# Mutations in a minibinder against Bardet-Biedl syndrome 4

A tryptophan on a helix of the target, the Bardet-Biedl syndrome 4 protein, offered its broad aromatic face at one end of an extended binding site. The starting design, a 64-residue minibinder, laid three helices over this region and reached further along the target with its C-terminal tail.

Target sequence: MGSAPELPILEKRNWLIYMYYIRKDYDLCKTAIKEQLQETDGLCDYAVYVQALLFRLEGKIQESLELFQTCAIRNPRSADNLKQVARSLFLLGKHKAAIEVYNDAAQLNQKDWEICHNLGVCYMHLKYFNKAKDQLNKALQLNRHDLTYMMLGKIHLLEGNKDEAIEVYTKAVEFSPENTELLTTLGLLYLEVWKAVNWPAVQRWSGSCAR

Starting binder sequence: MKRLRELLKKMRKPSSSKEEIDKLFKEFWEALYEYLRSKGIYFKEDELIKKFLNSDDSDDLYID

The two are predicted to dock like this:
């Protein structure tokens, strides 16, 4: 009889499932999941969780949602499970439902900037721009991120607030000076503002560059 | 990239003359166009504006 520690049967293959998933060895990952679920009579929550992730990668979003809902029912105190349910709802276009689930997840983890960011995206799709900006600013207070700056800037542009958009993109470029998309966006925004003041001069410059 | 960032810093500060502003915007546009071409991007000005300023694709901004 070996004396080495053994993982509980519900966790026996979790490290293997994780390793295969991270390495993108999805066929091996599916095999490890199948064996773990067979041995645990479907009760390995991690295996169900990763199976839901694999369904999402395959574009089977409804099937993925159902598995993440199972995870959330079995462990209702996991903000991560609720985040995955909300992401699946978002991918299905159910933005109002996603917001409700994100709000539940936020109560479990109030310092999660990703929840705030994705709430902002959901509100933007519903055209609730003030609520979207509030959530995106909360996300930036918790953790600065290129995509959050980009979304906030785009909302300001949609509202016609070019000065506010310039300020947001300026902070974004200062935070992430190697991000080409932020730099290009800020530069083009300056060009558009300058062109609005100096229309004939901007046409002359554009023609020169196009030669 | 460093040249583009330097030009953006200059464009942010008020200039005393229109000629200096025109020169800065011409230099920036030339530097931006040259950089984008080095990355295989050959968009015209209006296509760049549509892609970067007026894009409707917000799904790319979702945090996974």
């Amino acid at each position: 009889m070996g004396s080495a520690p053994e993982l509980p049967i519900l966790e026996k293959r979790n490290w293997l499932i994780y390793m295969y998933y991270i390495r993108k060895d999805y066929d091996l990952c599916k095999t490890a999941i199948k064996e773990q679920l067979q041995e645990t009579d479907g009760l390995c929550d991690y295996a169900v969780y990763v199976q839901a992730l694999l369904f999402r990668l395959e574009g089977k979003i409804q099937e993925s949602l159902e598995l993440f809902q199972t995870c959330a029912i079995r462990n209702p105190r996991s903000a991560d499970n609720l985040k995955q349910v909300a992401r699946s709802l978002f991918l299905l276009g159910k933005h109002k439902a996603a917001i409700e689930v994100y709000n539940d997840a936020a109560q479990l983890n109030q310092k999660d900037w990703e929840i705030c960011h994705n709430l902002g995206v959901c509100y933007m799709h519903l055209k609730y721009f003030n609520k979207a900006k509030d959530q995106l600013n909360k996300a930036l207070q918790l953790n600065r991120h290129d995509l959050t700056y980009m979304m906030l800037g785009k909302i300001h542009l949609l509202e016609g607030n070019k000065d506010e958009a310039i300020e947001v993109y300026t902070k974004a470029v200062e935070f992430s000076p190697e991000n080409t998309e932020l730099l290009t966006t800020l530069g083009l925004l300056y060009l558009e503002v300058w062109k609005a003041v100096n229309w004939p001069a901007v046409q002359r410059w554009s023609g020169s560059c196009a030669r | 990239m460093k040249r583009l960032r330097e030009l953006l810093k200059k464009m942010r500060k008020p200039s005393s003359s229109k000629e200096e502003i025109d020169k800065l915007f011409k230099e920036f546009w030339e530097a931006l166009y040259e950089y984008l071409r080095s990355k295989g991007i050959y968009f015209k000005e209006d296509e760049l504006i549509k892609k970067f300023l007026n894009s409707d694709d917000s799904d790319d901004l979702y945090i996974d």

All structures and binding effects described here were predicted computationally, and none is an experimental finding.

## Round 1: K to E at position 26, E to D at 45, Y to S at 62, D to E at 64

In the binder's tail, Y62 lay against target R87, F90, N118 and V121 and hydrogen-bonded to Y102, while binder D64 formed a salt bridge with target R87. Binder E45 touched target L191 and paired with K195, close to the like charge of E192. Binder K26 made no steady contact.

Predicted binding was reduced, and the starting design was kept. The variant could not be placed on the target with confidence. Removing the tyrosine ring was a plausible cause, since serine has neither its surface nor its reach, but that mutation was not tested alone.

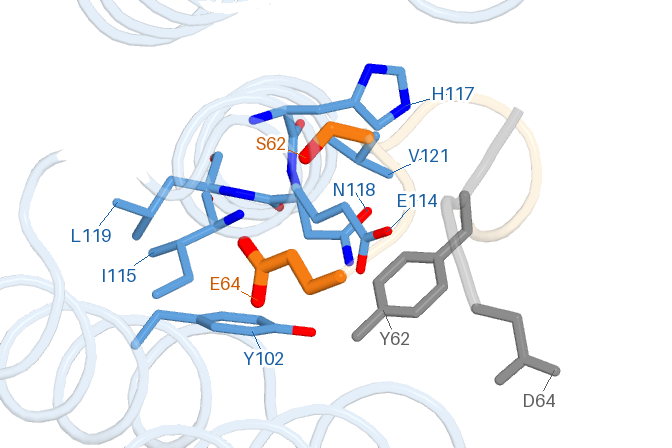
Y to S at position 62 and D to E at 64, laid onto the earlier pose near target Y102, N118 and V121, with old side chains gray, new ones orange and target residues blue. Each close-up shows one of several predicted models, with close polar atoms joined by dashes; the text follows the consensus of the predictions, so the two can differ.

## Round 2: F to Y at position 52, S to P at 58, L to F at 61

Binder F52, in helix 3, rested on target E181, T184 and L188. In the tail, S58 touched target M124 and hydrogen-bonded to H125, and binder L61 sat against target M150, M151 and K154, with a backbone hydrogen bond to H117.

Computed binding went up, and all three mutations were carried forward. Binder F61 kept the leucine's partners, and P58 lay against target M124 and H125. Binder Y52 and L53 gained backbone hydrogen bonds to target K154, and binder D56 reached target L158. An aromatic ring suits a methionine-lined surface and proline can stiffen a loop, so either may have helped.

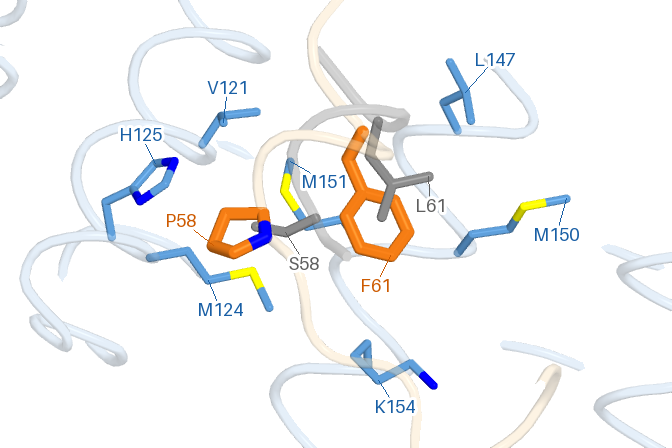
L to F at position 61 and S to P at 58, with target M124, H125, M150, M151 and K154.

## Round 3: F to R at position 25, L to K at 32, K to A at 39

Along binder helix 2, F25 contacted target Y190, L191, W194 and W205. Binder L32 met target T184, and binder K39 grazed target T180.

The predicted effect was strongly negative, and the mutations were dropped. The binder adopted a different pose, with its R25 forming a salt bridge to target E58, its K32 beside target L91 and its A39 against target F90. Placing positive charges on a nonpolar helix face probably disfavored the original arrangement.

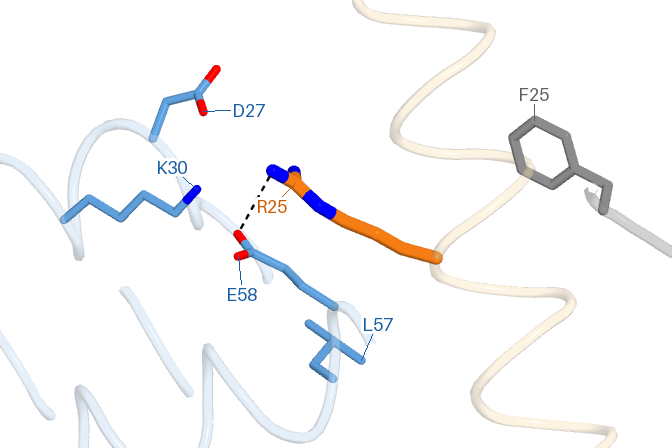
F to R at position 25, with the old binder laid onto the new pose near target D27, K30, L57 and E58.

## Round 4: D to E at position 22, L to P at 36, F to Y at 43

Binder D22 lightly touched target W194 and W205, and binder L36 brushed target T180 and T184. F43, in a binder loop, had no steady partner.

The variant was inferior by the score and was set aside. Binder E22 leaned on target W205, neither P36 nor Y43 engaged the target, and binder F25 lost target Y190. Proline lacks the amide hydrogen needed for helical hydrogen bonding and may have disturbed helix 2.

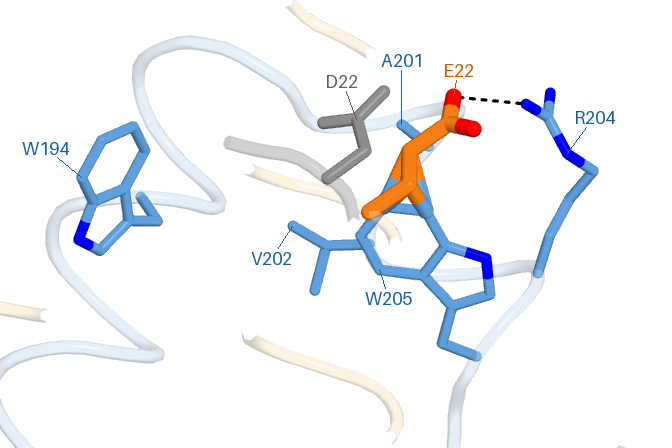
D to E at position 22, with target W194 and W205.

## Round 5: F to E at position 25

The ring of binder F25 lay among target Y190, L191, W194 and W205.

This single mutation was computed to be favorable and joined the best design so far. E25 retained contact with target L191 and formed a salt bridge with K195. Binder helix 1 also shifted: its M11 gained target L191 and W194, and its L8 traded target L183 and L186 for G187. Glutamate apparently suited this spot because its methylene groups could cover the leucine while its carboxylate reached the lysine.

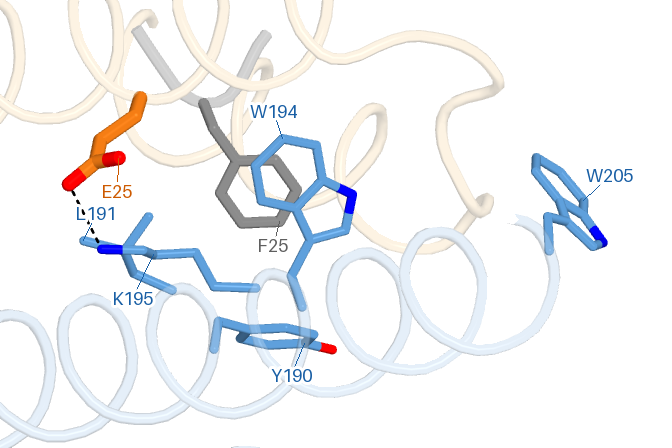
F to E at position 25, with target Y190, L191, W194, K195 and W205.

## Round 6: L to Y at position 48

L48, in binder helix 3, made only glancing contact with target L188.

Computed binding went down sharply, so leucine stayed. Y48 contacted target T184, and distant contacts changed as well: binder K13 lost its backbone hydrogen bond to target W194, and binder I21 lost target N198. The larger ring may have altered how the helical bundle sat on the target. A light contact evidently did not imply spare room.

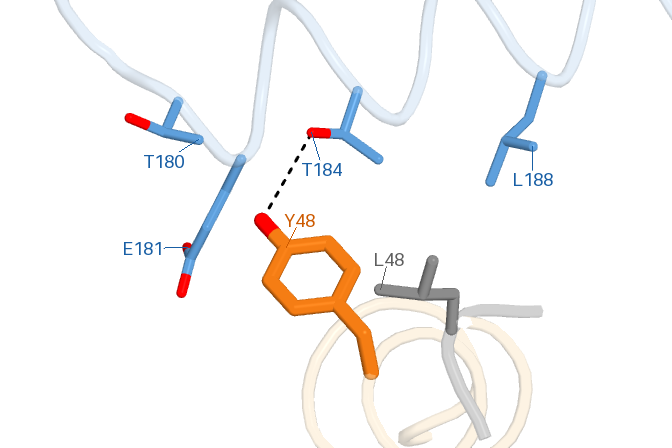
L to Y at position 48, with target T184 and L188.

## Round 7: L to F at position 24, E to D at 25, L to F at 53

Binder L24 touched target W194, and binder E25 engaged target L191 and K195. Binder L53 lay on target L188 and L189, its backbone bonded to K154.

Predicted binding was greatly reduced, and none of the mutations was kept. Binder F24 still met the tryptophan, while D25 kept the salt bridge but lost target L191. Binder F53 added target L157 and E192, as binder D56 lost target L158. The shorter acid or crowding by the new rings could have been responsible.

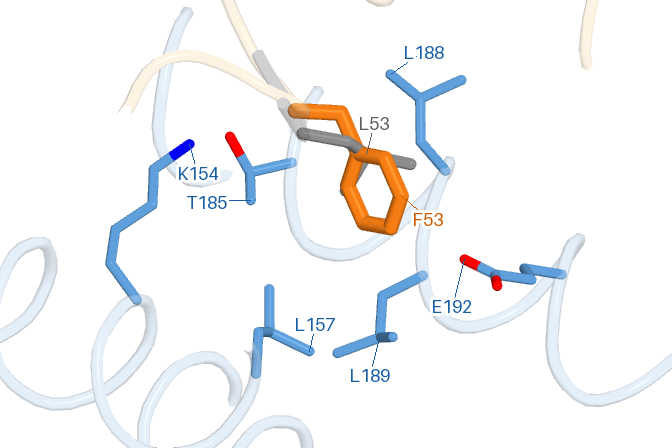
L to F at position 53, with target K154, L157, L188, L189 and E192.

## Round 8: M to W at position 11

Binder M11 extended from helix 1 to target L191 and W194.

The mutation was computed to be unfavorable, and methionine was retained. W11 contacted target Y190 instead, and the backbone hydrogen bonds from binder K13 and S15 to target W194 and N198 disappeared. A flexible side chain probably fitted this space better than a rigid indole.

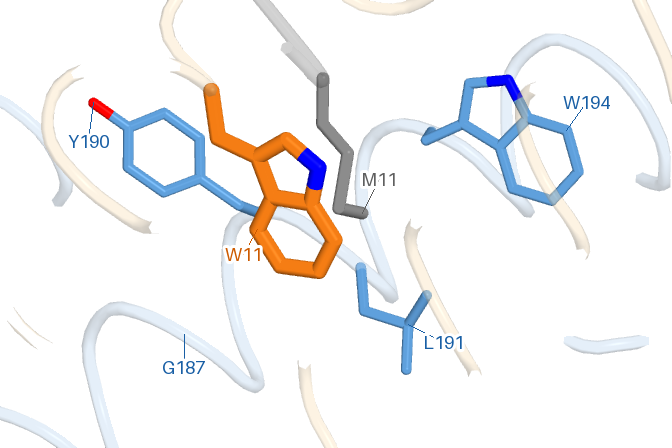
M to W at position 11, with target Y190, L191 and W194.

## Round 9: R to K at position 12, I to L at 21, Y to F at 35, I to R at 41

Binder R12 lay on target Y190, and binder I21 on target W194 and N198. Binder Y35 hydrogen-bonded to target T180 and touched L183, while binder I41 skimmed the same threonine.

Computed binding went down, leaving the best design so far unchanged. Binder K12 kept its partner, L21 kept only the tryptophan, and R41 made no steady contact. F35 still touched target T180 but had no hydroxyl to bond with it, one possible contributor to the decline.

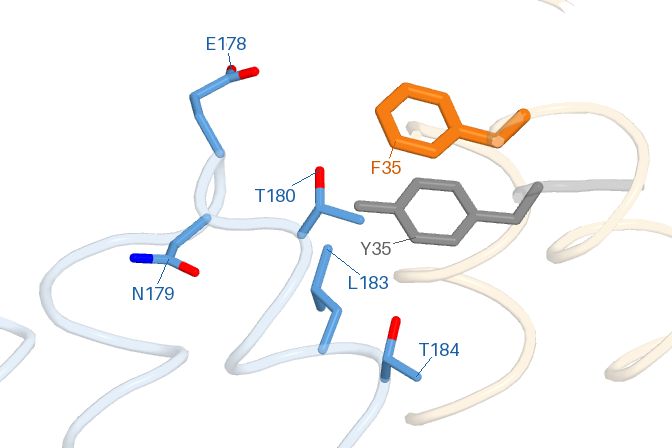
Y to F at position 35, with target T180 and L183.

## Round 10: L to V at position 24, F to T at 28, L to V at 53, F to V at 61

Binder L24 met target W194, binder F28 covered target G187, L188 and L191, and binder L53 touched target L188 and L189. In the tail, F61 rested on target M150, M151 and K154.

The variant was far inferior by the score and was discarded. Binder V24 and V53 kept their nonpolar partners, but T28 reached only target L191, and binder V61 retained just its backbone bond to target H117. Backbone bonds to target K154 were also lost. The short, branched side chains probably left nonpolar surface uncovered.

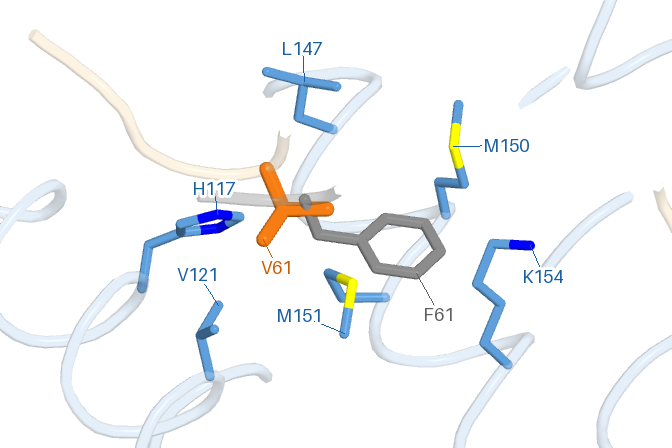
F to V at position 61, with target H117, M150, M151 and K154.

## Round 11: E to D at position 20, E to A at 25, P to L at 58

Binder E20 grazed target W194, binder E25 engaged target L191 and K195, and binder P58 sat against target M124 and H125.

Together the mutations were computed to be highly unfavorable and were not adopted. Binder D20 had no steady contact, A25 touched only target W205, and binder L58 added target M151. Loss of the salt bridge and a more flexible tail were both plausible costs.

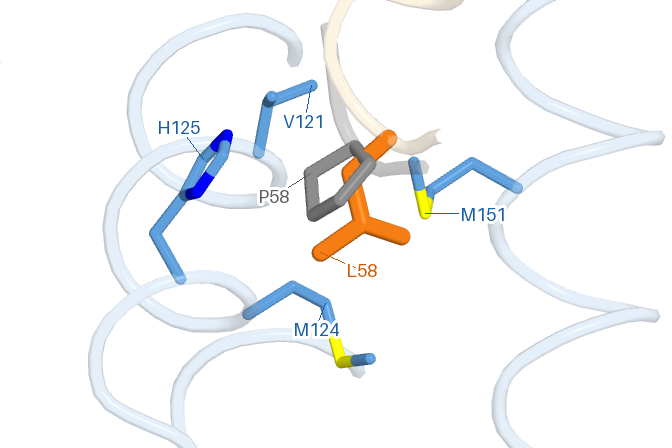
P to L at position 58, with target M124, H125 and M151.

## Round 12: M to L at position 1, L to K at 24, E to K at 25

Binder M1 touched target P177 and L183. In helix 2, L24 lay on target W194, and binder E25 paired with target K195.

Predicted binding was much reduced, and the variant was rejected. Binder L1 and K24 made no steady contacts, and K25 kept only target L191. Although binder E45 now paired with target K195, this apparently did not offset the charge reversal and the thinner cover on the tryptophan.

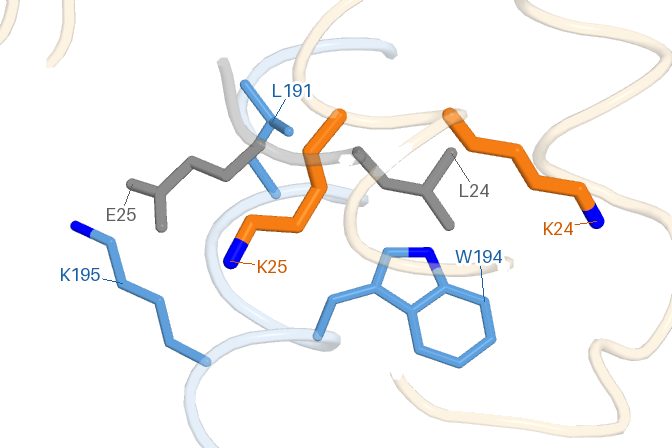
E to K at position 25 and L to K at 24, with target L191, W194 and K195.

## Round 13: E to I at position 25, F to Q at 28, D to E at 60, F to Y at 61

Binder E25 and F28 together spanned target G187, L188, L191 and K195. Binder D60 brushed target L147, and binder F61 contacted target M150, M151 and K154.

A large negative effect was predicted, and nothing was carried forward. Binder I25 moved to target W194 with no salt bridge, and binder Q28 replaced the ring's nonpolar contacts with a hydrogen bond to the backbone of target G187. Binder E60 remained peripheral, and Y61 lost target K154. The new hydrogen bond was probably poor compensation for these losses.

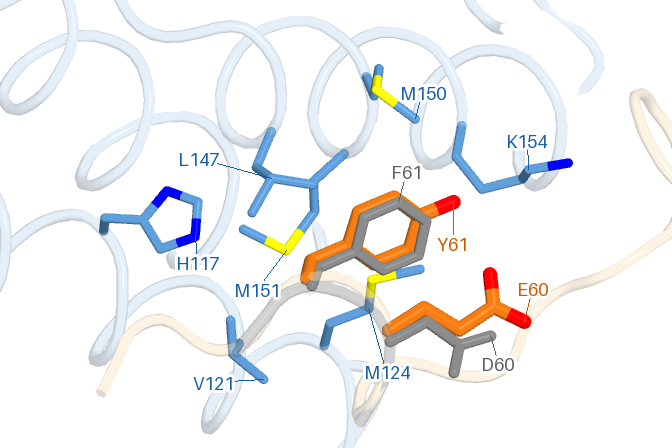
F to Y at position 61 and D to E at 60, with target L147, M150, M151 and K154.

## Round 14: I to A at position 21, E to F at 25, Y to E at 35, D to N at 64

Binder I21 touched target W194 and N198, and binder E25 paired with target K195. Binder Y35 bonded to target T180, while the terminal D64 only skimmed target R87 and E114.

Computed binding went down steeply, and the mutations were dropped. Binder A21 kept only the tryptophan, E35 had no steady contact, and N64 hydrogen-bonded to target R87. Binder F25 lay on target L191, W194 and W205. Its return undid the favorable mutation of round 5, which likely explained part of the decline.

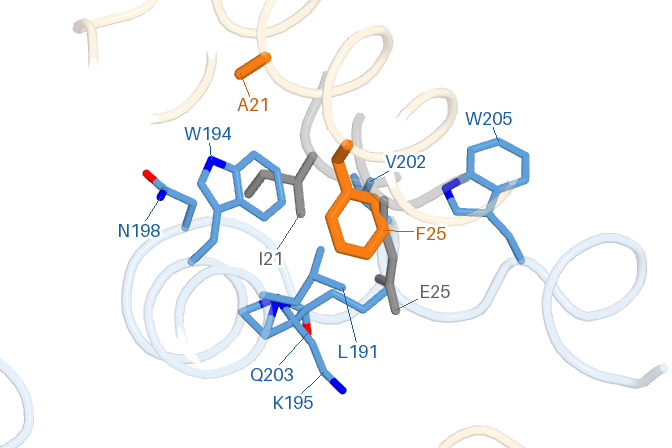
E to F at position 25 and I to A at 21, with target L191, W194, K195, N198 and W205.

## Round 15: E to F at position 25, Y to E at 35, Y to F at 52, P to S at 58

Binder E25 and Y35 made polar contacts with target K195 and T180, respectively. Binder Y52 lay on target E181 and T184, and binder P58 on target M124 and H125.

By the score this variant was markedly inferior, and it was not retained. No reliable pose emerged, so contacts could not explain the result. The mutations at 25, 52 and 58 restored starting residues and may have surrendered earlier gains.

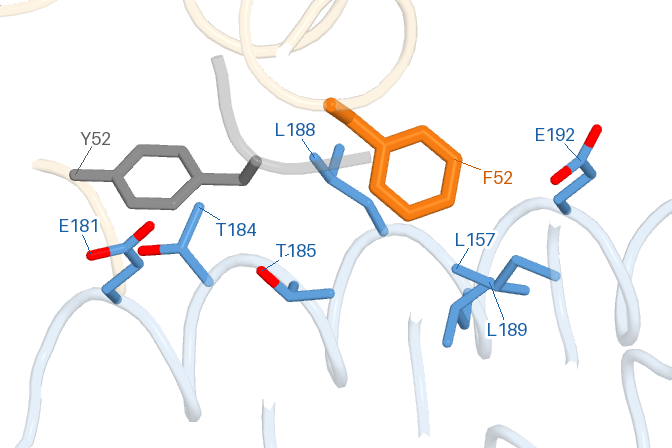
Y to F at position 52, with target E181, T184, T185 and L188.

## Round 16: M to N at position 1, I to M at 21, Y to E at 35, E to Q at 45

Binder M1 contacted target P177 and L183, binder I21 met target W194 and N198, and binder Y35 engaged target T180 and L183. Binder E45 had no steady partner.

Predicted binding was improved, and all four mutations were kept. Binder E35 preserved the hydrogen bond to target T180, and binder M21 stayed on target W194. Binder N1 made only faint contacts and Q45 no steady ones, while R5 and L8 gained target L183. The contacts did not single out a cause. E35 had also appeared in two unfavorable variants, a reminder that a group's outcome need not apply to each member. Likewise, the backbone bond from binder K13 to target W194, missing from many rejected variants, was lost here too.

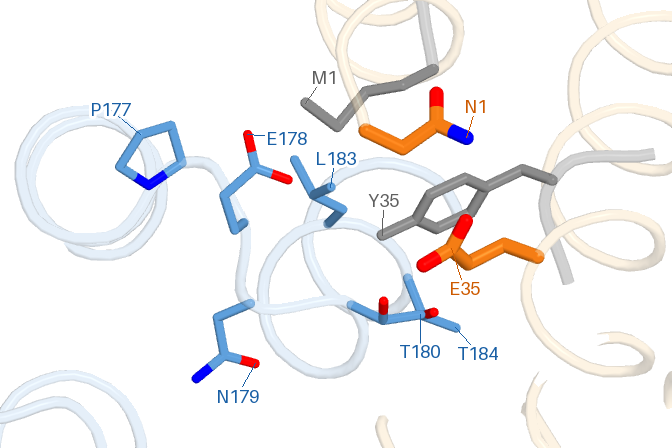
Y to E at position 35 and M to N at 1, with target P177, E178, T180 and L183.

## The final design and the site's preferences

The round 16 design was the best overall, with predicted binding greatly improved over the start and a confidently modelled interface. It combined the mutations of rounds 2, 5 and 16.

Final binder sequence: NKRLRELLKKMRKPSSSKEEMDKLEKEFWEALYEELRSKGIYFKQDELIKKYLNSDDPDDFYID

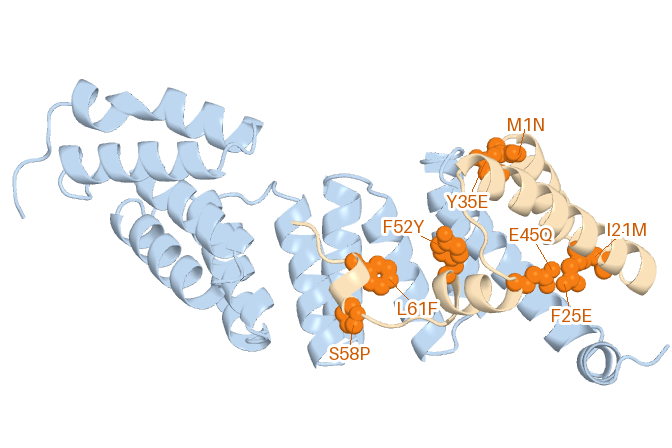
The whole final complex, with the target pale blue, the binder pale orange and side chains that differ from the start as orange spheres.

The predictions favored nonpolar cover along the target helix from L183 to W194, supplied by binder residues including L8, M11, M21, F28 and L53. Beside that cover they favored glutamate at binder position 25, long enough to touch target L191 while pairing with K195, and the only gain isolated by a single mutation. A hydrogen-bonding side chain at binder position 35 appeared to suit target T180.

In the tail, the favored design placed proline at 58 against target M124 and H125, phenylalanine at 61 on target M150 and M151, and tyrosine at 62 within reach of target Y102, although the evidence came from grouped mutations. Binder I63, never varied, covered target W113 and L147.

The predictions disfavored the bulky rings tried at binder positions 11 and 48. With less certainty about individual causes, they also argued against positive charges at 24, 25 and 32, proline within helix 2, and smaller or more polar replacements for the rings at 28, 61 and 62.